Q: How does a binder cover a surface where exposed hydrophobic side chains lie among amides, carboxylates and a lysine? That is the problem at this site on the two-component response regulator OmpR from Aequoribacter fuscus, and the starting point is a 94-residue helical minibinder.

Target: MCEDDTALAGELKQLLIDEGFLCEVAHSGSELDGLLAMKKPDILLLDLQLGAETGLDLANRYRQSMPSVPIVFLSAHGSEQNRIATYEAGAVLFLAKPFAPAELIAVLRSITSRMDLAVKIKLDQVAKRLIGCYRTRHLSEKEYTLLCNLALNYPELTPYDDLIDALSIDPSKDSRSYLEVIVSRLRSKLLRLHEPPLKVLNKTRQGYVLNQAIELD

Starting binder: SRIEEQAARAVDVILNRGRRLSAEERNRRLRRLAAELAQQFNPESLRRVKERAQRLVERRASGREQEAALNFAQIFFNQQIRKARRAERERAAQ

Modelled complex:
């Protein structure tokens, strides 16, 4: 957070700490530069009015070095030109002063929820490619069909018989063994794919389930 | 008709245009839709909903988006049809 009003900054810092956030405070652009040299934040809170330097000037600098970090602007001024400039600088949200403490917390929680979504495993349904943070894996037709059925049912399990049918496996006494082969092949392709790891969990005598959601794209 | 209405709703979720839905939020919408389909349609009627949804995708999308949406629709509706057929078999066995 960068705010030159020390009393307001102190109140906001305590509010954020009470709600479970870690908060570092800078009172100027140069103080903020020093803090950011030490560690990368998850979210930047910038006051548009910071004395000699504006929050827009800071945002333009940091967009180039930290393009993935969302920026929330705090402003006493609601002019249309300032709002347009904040969005051109890549602002996620604009919050006009005075604001309710609950409003700030809701904004921050909404942003953190969307950040979690940005790190999801993706399945390209056209190319049959599974994209994780470490690797991209091509899936065979059967591996793709297996994963899609599990992903669509997440967080619910998919019964063995439903998977056998979806994979066009002949329903025989060997059908479970053939399903297990396909599951094993899929599991091999999940190794070193993503953090946290995607896993196909066996619910004994019931079916299979994924341990997390994936994005079907 | 109900078939047309539910096919259009399915296509809206599958195409996901103008929305940045989380995987969890999209799955919740799909689960709600699946529950409504199960209450409204037998397996044969679900096949008709599937075919209508596929035609809507063909009309509304092209290229990679169309191919992805057709694949998605096939997996989703085939799951609903299988669930409906199992429910019919279980009732018949009683």
């Amino acid at each position: 957070m960068c705010e030159d009003d020390t009393a307001l900054a102190g109140e906001l810092k305590q509010l954020l700490i009470d709600e479970g956030f870690l908060c570092e405070v800078a009172h100027s652009g140069s103080e903020l530069d020093g803090l950011l040299a030490m560690k990368k934040p998850d979210i930047l809170l910038l006051d548009l009015q910071l004395g000699a330097e504006t929050g827009l000037d800071l945002a333009n600098r940091y967009r180039q070095s930290m393009p993935s970090v969302p920026i929330v602007f705090l402003s006493a001024h609601g002019s249309e030109q300032n709002r347009i400039a904040t969005y051109e600088a890549g602002a996620v949200l604009f919050l006009a002063k005075p604001f309710a403490p609950a409003e700030l917390i809701a904004v921050l929680r909404s942003i953190t929820s969307r950040m979690d979504l940005a790190v999801k495993i993706k399945l390209d349904q056209v190319a049959k490619r599974l994209i994780g943070c470490y690797r991209t894996r091509h899936l065979s037709e059967k591996e793709y069909t297996l994963l899609c059925n599990l992903a669509l049912n997440y967080p619910e399990l998919t019964p063995y018989d439903d998977l056998i049918d979806a994979l066009s496996i002949d329903p025989s006494k060997d059908s479970r063994s053939y399903l297990e082969v396909i599951v094993s092949r899929l599991r091999s392709k999940l190794l070193r794919l993503h953090e946290p790891p995607l896993k196909v969990l066996n619910k004994t005598r019931q079916g299979y389930v994924l341990n997390q959601a994936i994005e079907l794209d | 008709s109900r078939i047309e209405e539910q096919a259009a709703r399915a296509v809206d979720v599958i195409l996901n245009r103008g929305r940045r839905l989380s995987a969890e939020e999209r799955n919740r919408r799909l689960r709600r839709l699946a529950a409504e389909l199960a209450q409204q349609f037998n397996p044969e009627s679900l096949r008709r909903v599937k075919e209508r949804a596929q035609r809507l995708v063909e009309r509304r999308a092209s290229g990679r988006e169309q191919e992805a949406a057709l694949n998605f629709a096939q997996i989703f509706f085939n799951q609903q049809i299988r669930k409906a057929r199992r429910a019919e078999r279980e009732r018949a066995a009683q």

A: It must bury nonpolar surface while finding partners for the polar groups it shields from water. Every structure and binding outcome here is computed, not measured.

Q: The first mutant is Asn27Glu + Asn71Glu. Binder Asn27, in helix 2, grazes target Ala151 and Tyr154, while Asn71, in helix 4, hydrogen-bonds to the backbone of target Gln125. Is predicted binding better or worse?

A: Better, so this becomes the incumbent, the design that new mutants build on and are compared with. The pose shifts, and Glu71 forms a salt bridge with target Lys128 and rests against Tyr144, despite the like charge of nearby Glu141. Glu27 only brushes target Lys120. Binder Arg17 and Arg31 gain hydrogen bonds to the target backbone at Asp217 and Tyr154, respectively. The salt bridge plausibly helps, but neither substitution is tested alone.

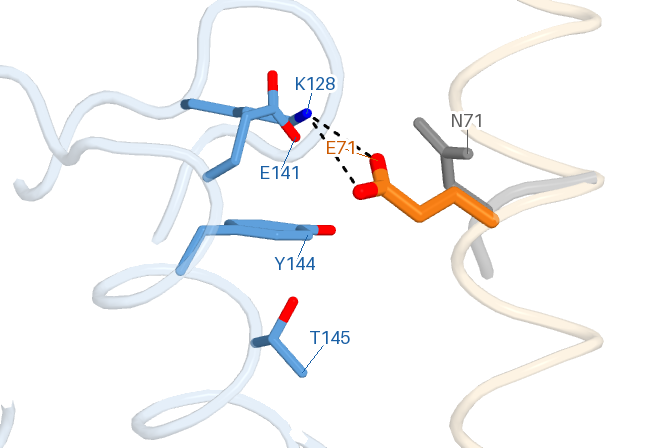
Asn71Glu, with the old binder laid onto the new pose, shows the old side chain in gray, the new in orange, and target Lys128, Glu141, Tyr144 and Thr145 in blue. Dashes in these pictures mark polar contacts in a single prediction; the text goes by what most predictions agree on, which may be fewer bonds.

Q: In Arg32Tyr + Gln79Arg, Arg32 of helix 2 has no stable contact, while Gln79 of helix 4 hydrogen-bonds to the target's Asn149 backbone and touches Asn153. Is looser binding expected?

A: Yes, much looser. Tyr32 finds no partner. Arg79 hydrogen-bonds to target Asn153 and the Leu152 backbone, while binder Lys83 loses its bond to Asn153. The longer, charged arginine may displace its neighbor, though Tyr32 could also contribute.

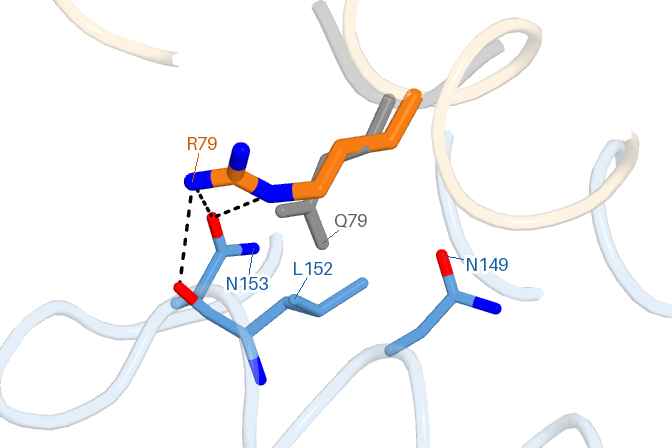
Gln79Arg is shown with target Asn149, Leu152 and Asn153.

Q: Does Arg28Gln + Arg86Lys improve predicted affinity? Arg28, in helix 2, has no lasting partner; Arg86, in helix 4, touches target Pro159 and pairs with Asp162.

A: No, predicted affinity drops. Neither new residue holds a contact. Lysine keeps the charge but may be too short to sustain the salt bridge.

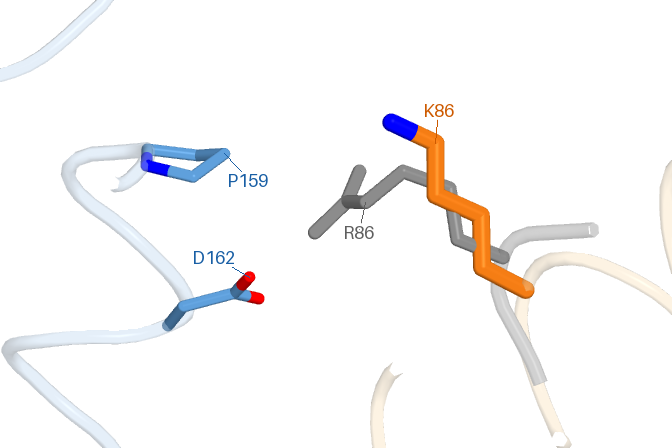
Arg86Lys is shown with target Pro159 and Asp162.

Q: Gln6Lys + Ala68Leu changes a helix 1 residue with no regular contact and a helix 4 alanine lying against target Val126. Do the predictions favor ordering it?

A: No, modelled binding is far worse. Lys6 stays unengaged, while Leu68 touches target Gln125 and Val126 and bonds to Gln125 through its backbone. The pose moves: binder Arg64 gains a hydrogen bond, but Arg17 loses one, and Glu71 and Phe72 leave target Tyr144 and Leu152. Leucine's bulk may lever the helix away.

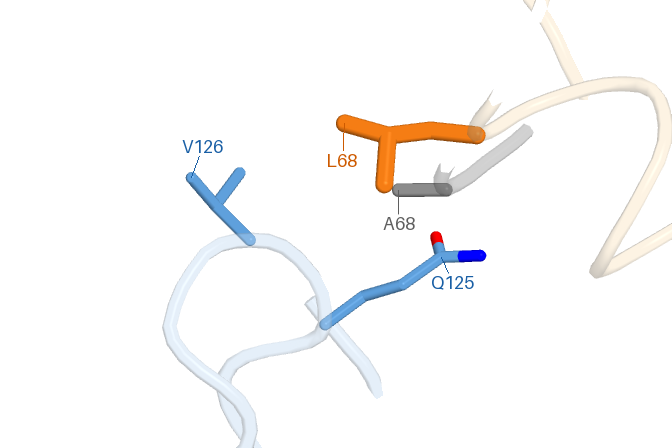
Ala68Leu appears beside target Gln125 and Val126.

Q: Ala23, in helix 2, rests on target Glu215. Is the target predicted to be held less tightly after Ala23Ser?

A: No, about equally tightly, so the incumbent stays. Serine adds hydrogen bonds to target Glu215 and Asp217, which perhaps only repay the cost of stripping water from these groups.

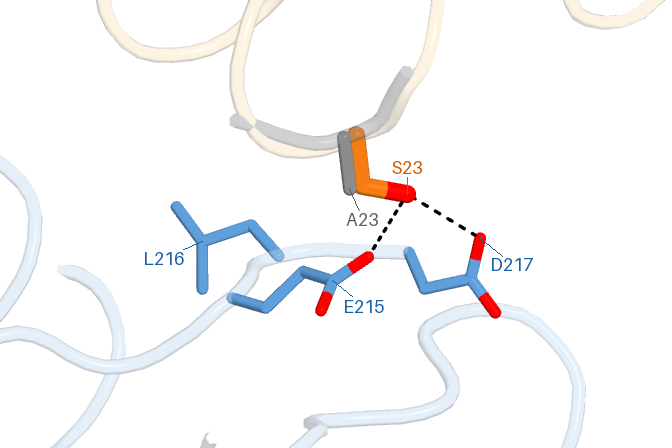
Ala23Ser is shown with target Glu215, Leu216 and Asp217.

Q: Does Arg20Ser, at a loop position without a stable target contact, raise computed affinity?

A: No, computed affinity is about level, and the substitution is not kept. Serine has no partner either, suggesting this side chain matters little to the interface.

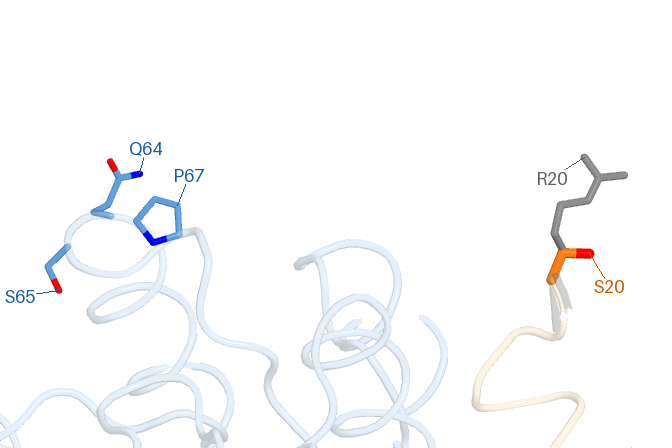
Arg20Ser is shown with target Gln64, Ser65 and Pro67.

Q: Ala23Tyr + Arg82Met changes the alanine on target Glu215 and a helix 4 arginine that pairs with target Asp165 and lies against Asp162 and Ala166. Better or worse?

A: Predicted binding is far worse. Tyr23 still touches Glu215, and Met82 touches both aspartates but cannot form a salt bridge. The pose shifts and binder Arg17 loses its hydrogen bond. The missing charge is a likely cause, though tyrosine's bulk may share the blame.

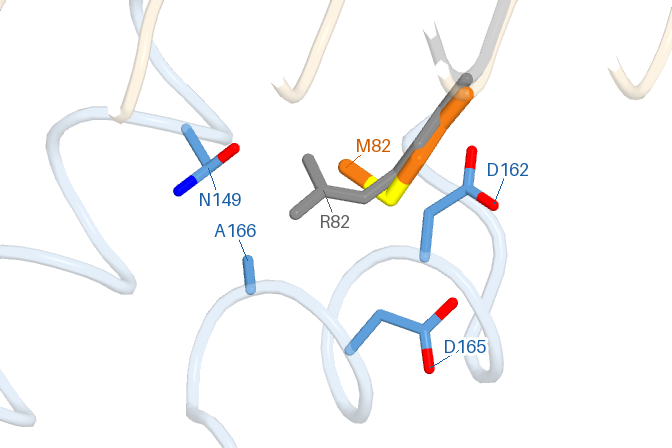
Arg82Met appears with target Asn149, Asp162, Asp165 and Ala166.

Q: The binder's loop residue Arg17 hydrogen-bonds to the backbone of target Asp217. Will Arg17Asn loosen the modelled grip?

A: Yes, predicted binding weakens. Asn17 makes no lasting contact, and the pose changes. Asparagine probably lacks the reach.

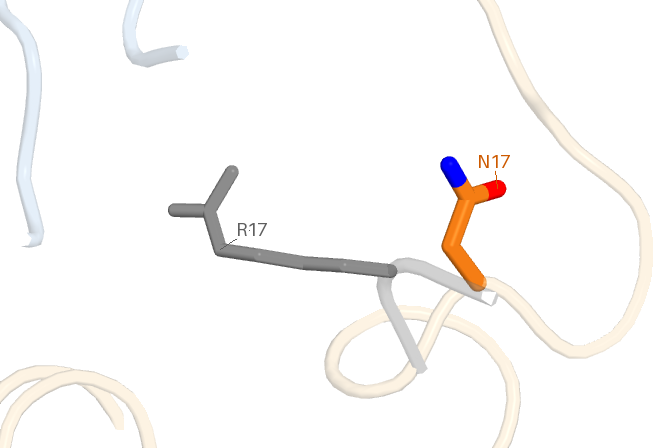
Arg17Asn is shown with the old binder laid onto the new pose and no target residue near enough to draw.

Q: Ile75, in helix 4, sits against target Cys148. Does Ile75Phe improve expected affinity?

A: No, expected affinity falls sharply. The binder cannot be placed reliably, so its new contacts are unknown. The rigid ring may not fit where isoleucine does.

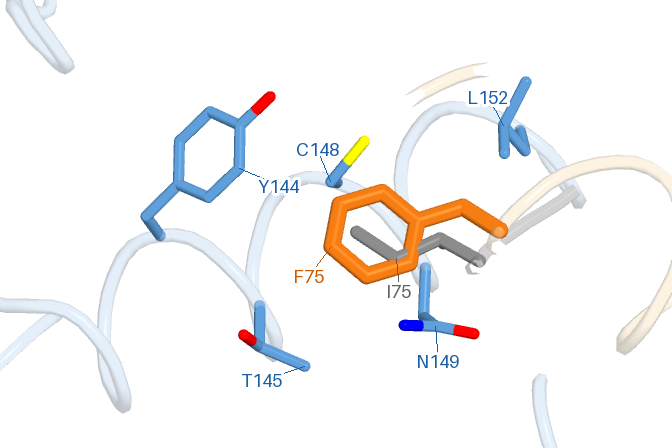
Ile75Phe is shown among target Tyr144, Thr145, Cys148, Asn149 and Leu152.

Q: Gln6Leu changes only that unengaged glutamine in helix 1. Is it predicted to bind better or worse than the incumbent?

A: Far better, and it becomes the incumbent. Leu6 makes no stable target contact, but the pose shifts: binder Arg26 gains a hydrogen bond to target Gln125, while Arg17 loses its bond to target Asp217, which is evidently dispensable here. The contacts do not explain how leucine does this; an effect on the binder's own helix packing is one guess.

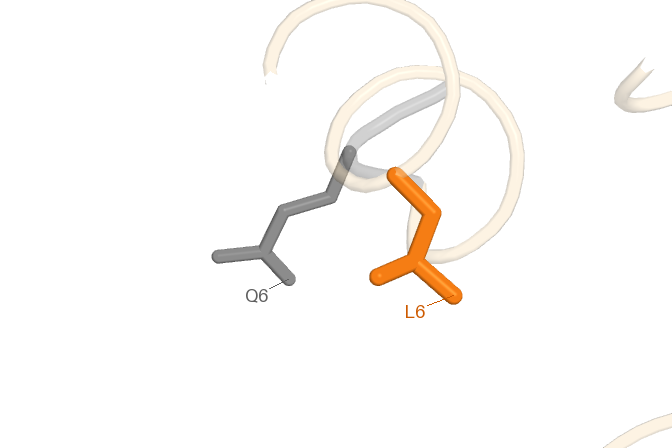
Gln6Leu is shown with the old binder laid onto the new pose and no target residue within drawing range.

Q: Binder Glu71 pairs with target Lys128 and leans on Tyr144, near Glu141. Is binding expected to loosen with Glu71Pro?

A: Yes, greatly. Pro71 loses the salt bridge and only skims Tyr144. Binder Ile75, Gln79 and Lys83 pick up contacts, but those of Arg26, Ala68 and Ile75 with target Gln125, Val126 and Thr145, respectively, disappear. Besides removing the charge, proline probably distorts helix 4.

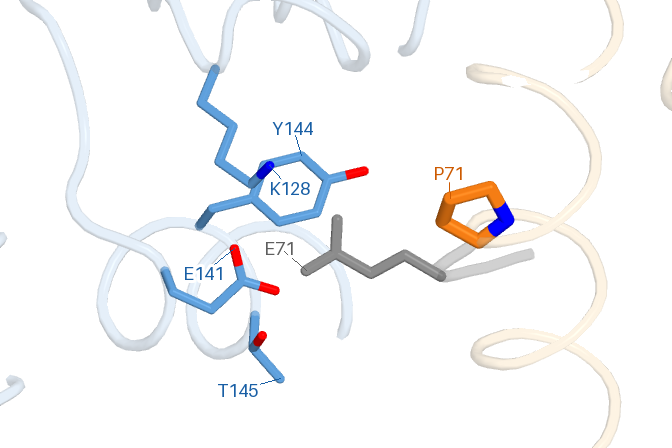
Glu71Pro appears with target Lys128, Glu141, Tyr144 and Thr145.

Q: Arg31, in binder helix 2, hydrogen-bonds to the backbone of target Tyr154, and Arg82 still pairs with target Asp165. Does Arg31Met + Arg82Val raise predicted affinity?

A: No, it drops steeply, and no dependable pose emerges. Neither new side chain can supply arginine's charge or donate a hydrogen bond, so either loss could be responsible.

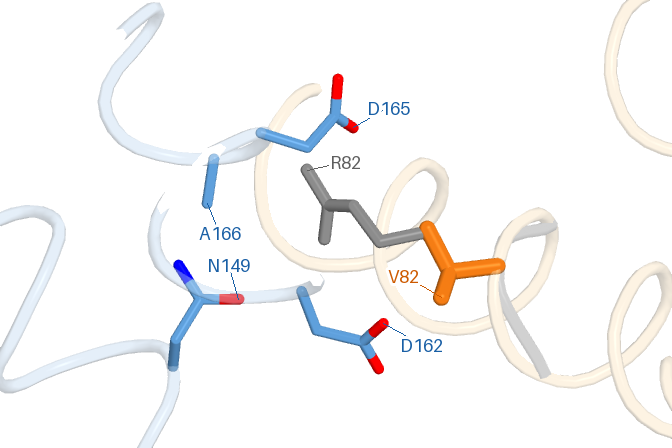
Arg82Val is laid onto the earlier design's pose, beside target Asn149, Asp162, Asp165 and Ala166.

Q: What about ordering Arg82Tyr, which alters only that partner of target Asp165?

A: Computed binding is far worse, again without a trustworthy pose. This isolates position 82, and suggests that a neutral ring cannot replace a flexible cation against the acidic patch.

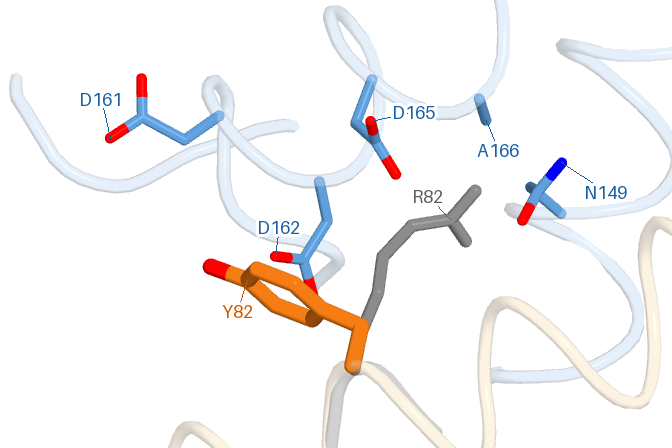
Arg82Tyr is laid onto the earlier design's pose, near target Asp161, Asp162, Asp165 and Ala166.

Q: Binder Arg26, in helix 2, hydrogen-bonds to target Gln125 and the Leu216 backbone. Is Arg26Gln predicted to bind less tightly?

A: Yes, far less tightly. Gln26 merely grazes Leu216, and binder Ile75 loses touch with target Thr145. Glutamine seems too short to bridge the two partners.

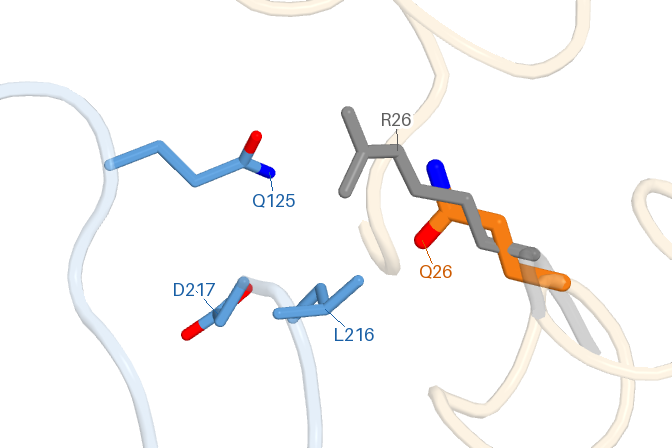
Arg26Gln is shown with target Gln125, Leu216 and Asp217.

Q: Arg19Tyr + Arg26Lys changes the same bridging residue, plus a loop arginine paired with target Asp217. Does modelled affinity improve?

A: No, it drops, though less than with Arg26Gln. Tyr19 has no firm contact. Lys26 keeps the bond to target Leu216 but not Gln125, and binder Glu27 gains a salt bridge with target Lys120. Lysine may partly stand in for arginine, but the two substitutions' costs cannot be separated.

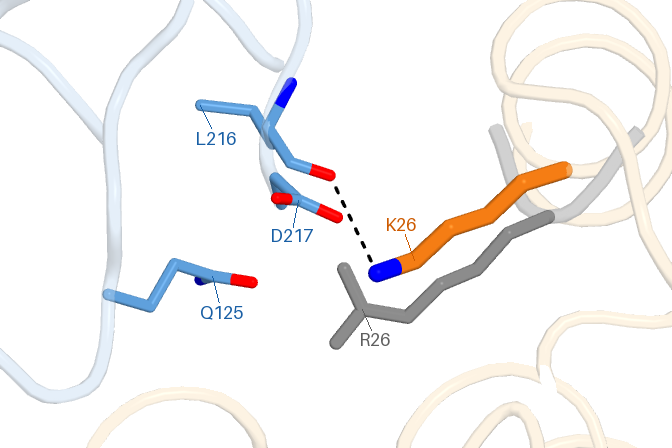
Arg26Lys is shown with target Gln125, Leu216 and Asp217.

Q: Glu71Gln + Phe72Asp alters the partner of target Lys128 and its helix 4 neighbor, which nestles against target Gln125, Leu152 and Leu216. Better or worse?

A: Predicted binding is far worse, with no reliable placement. Losing a salt bridge and putting a carboxylate against leucines could both hurt.

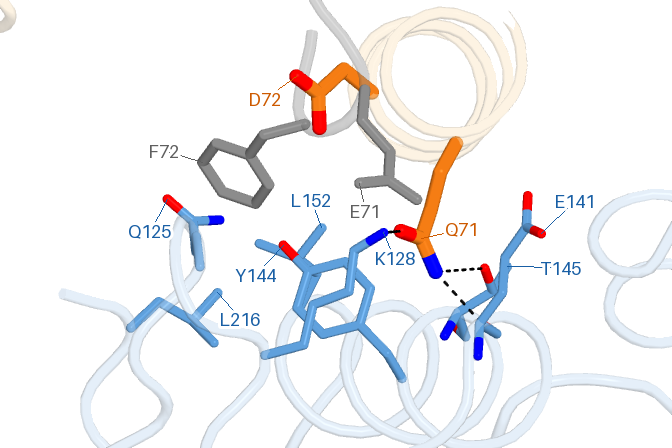
Glu71Gln + Phe72Asp appears with target residues including Gln125, Lys128, Tyr144, Leu152 and Leu216.

Q: Which design comes out best overall?

A: The one carrying Gln6Leu + Asn27Glu + Asn71Glu. It is predicted to bind far better than the start, with a confidently modelled interface.

Final binder: SRIEELAARAVDVILNRGRRLSAEERERRLRRLAAELAQQFNPESLRRVKERAQRLVERRASGREQEAALEFAQIFFNQQIRKARRAERERAAQ

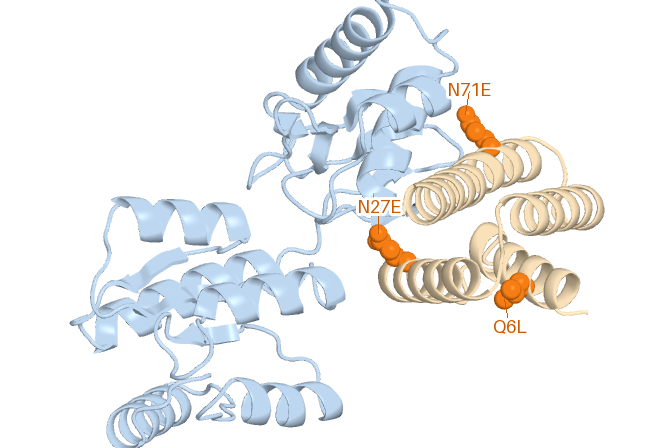
The whole final complex shows the target in pale blue and the binder in pale orange, with side chains that differ from the start as orange spheres.

Q: What does this target want from a binder?

A: The predictions favor a helix 4 with a nonpolar middle and complementary charges on either side. Binder Phe72, Ile75 and Phe76 cover the target surface around Cys148 and Leu152, and small Ala68 fits against target Val126. Glu71 meets target Lys128, while Arg82 and Arg86 meet target Asp165 and Asp162. Gln79 and Lys83 supply hydrogen bonds at target Asn149 and Asn153.

From helix 2, they favor long hydrogen-bond donors that reach the target backbone, clearly at Arg26 and less certainly at Arg31. They also favor leucine at binder position 6, outside the interface, while positions 20 and 23 tolerate serine without gain. They disfavor an aromatic ring at 75 or 82, proline at 71, and shortening Arg26. On the weaker evidence of paired substitutions, they also argue against bulk at 68, aspartate at 72, arginine at 79 and lysine at 86.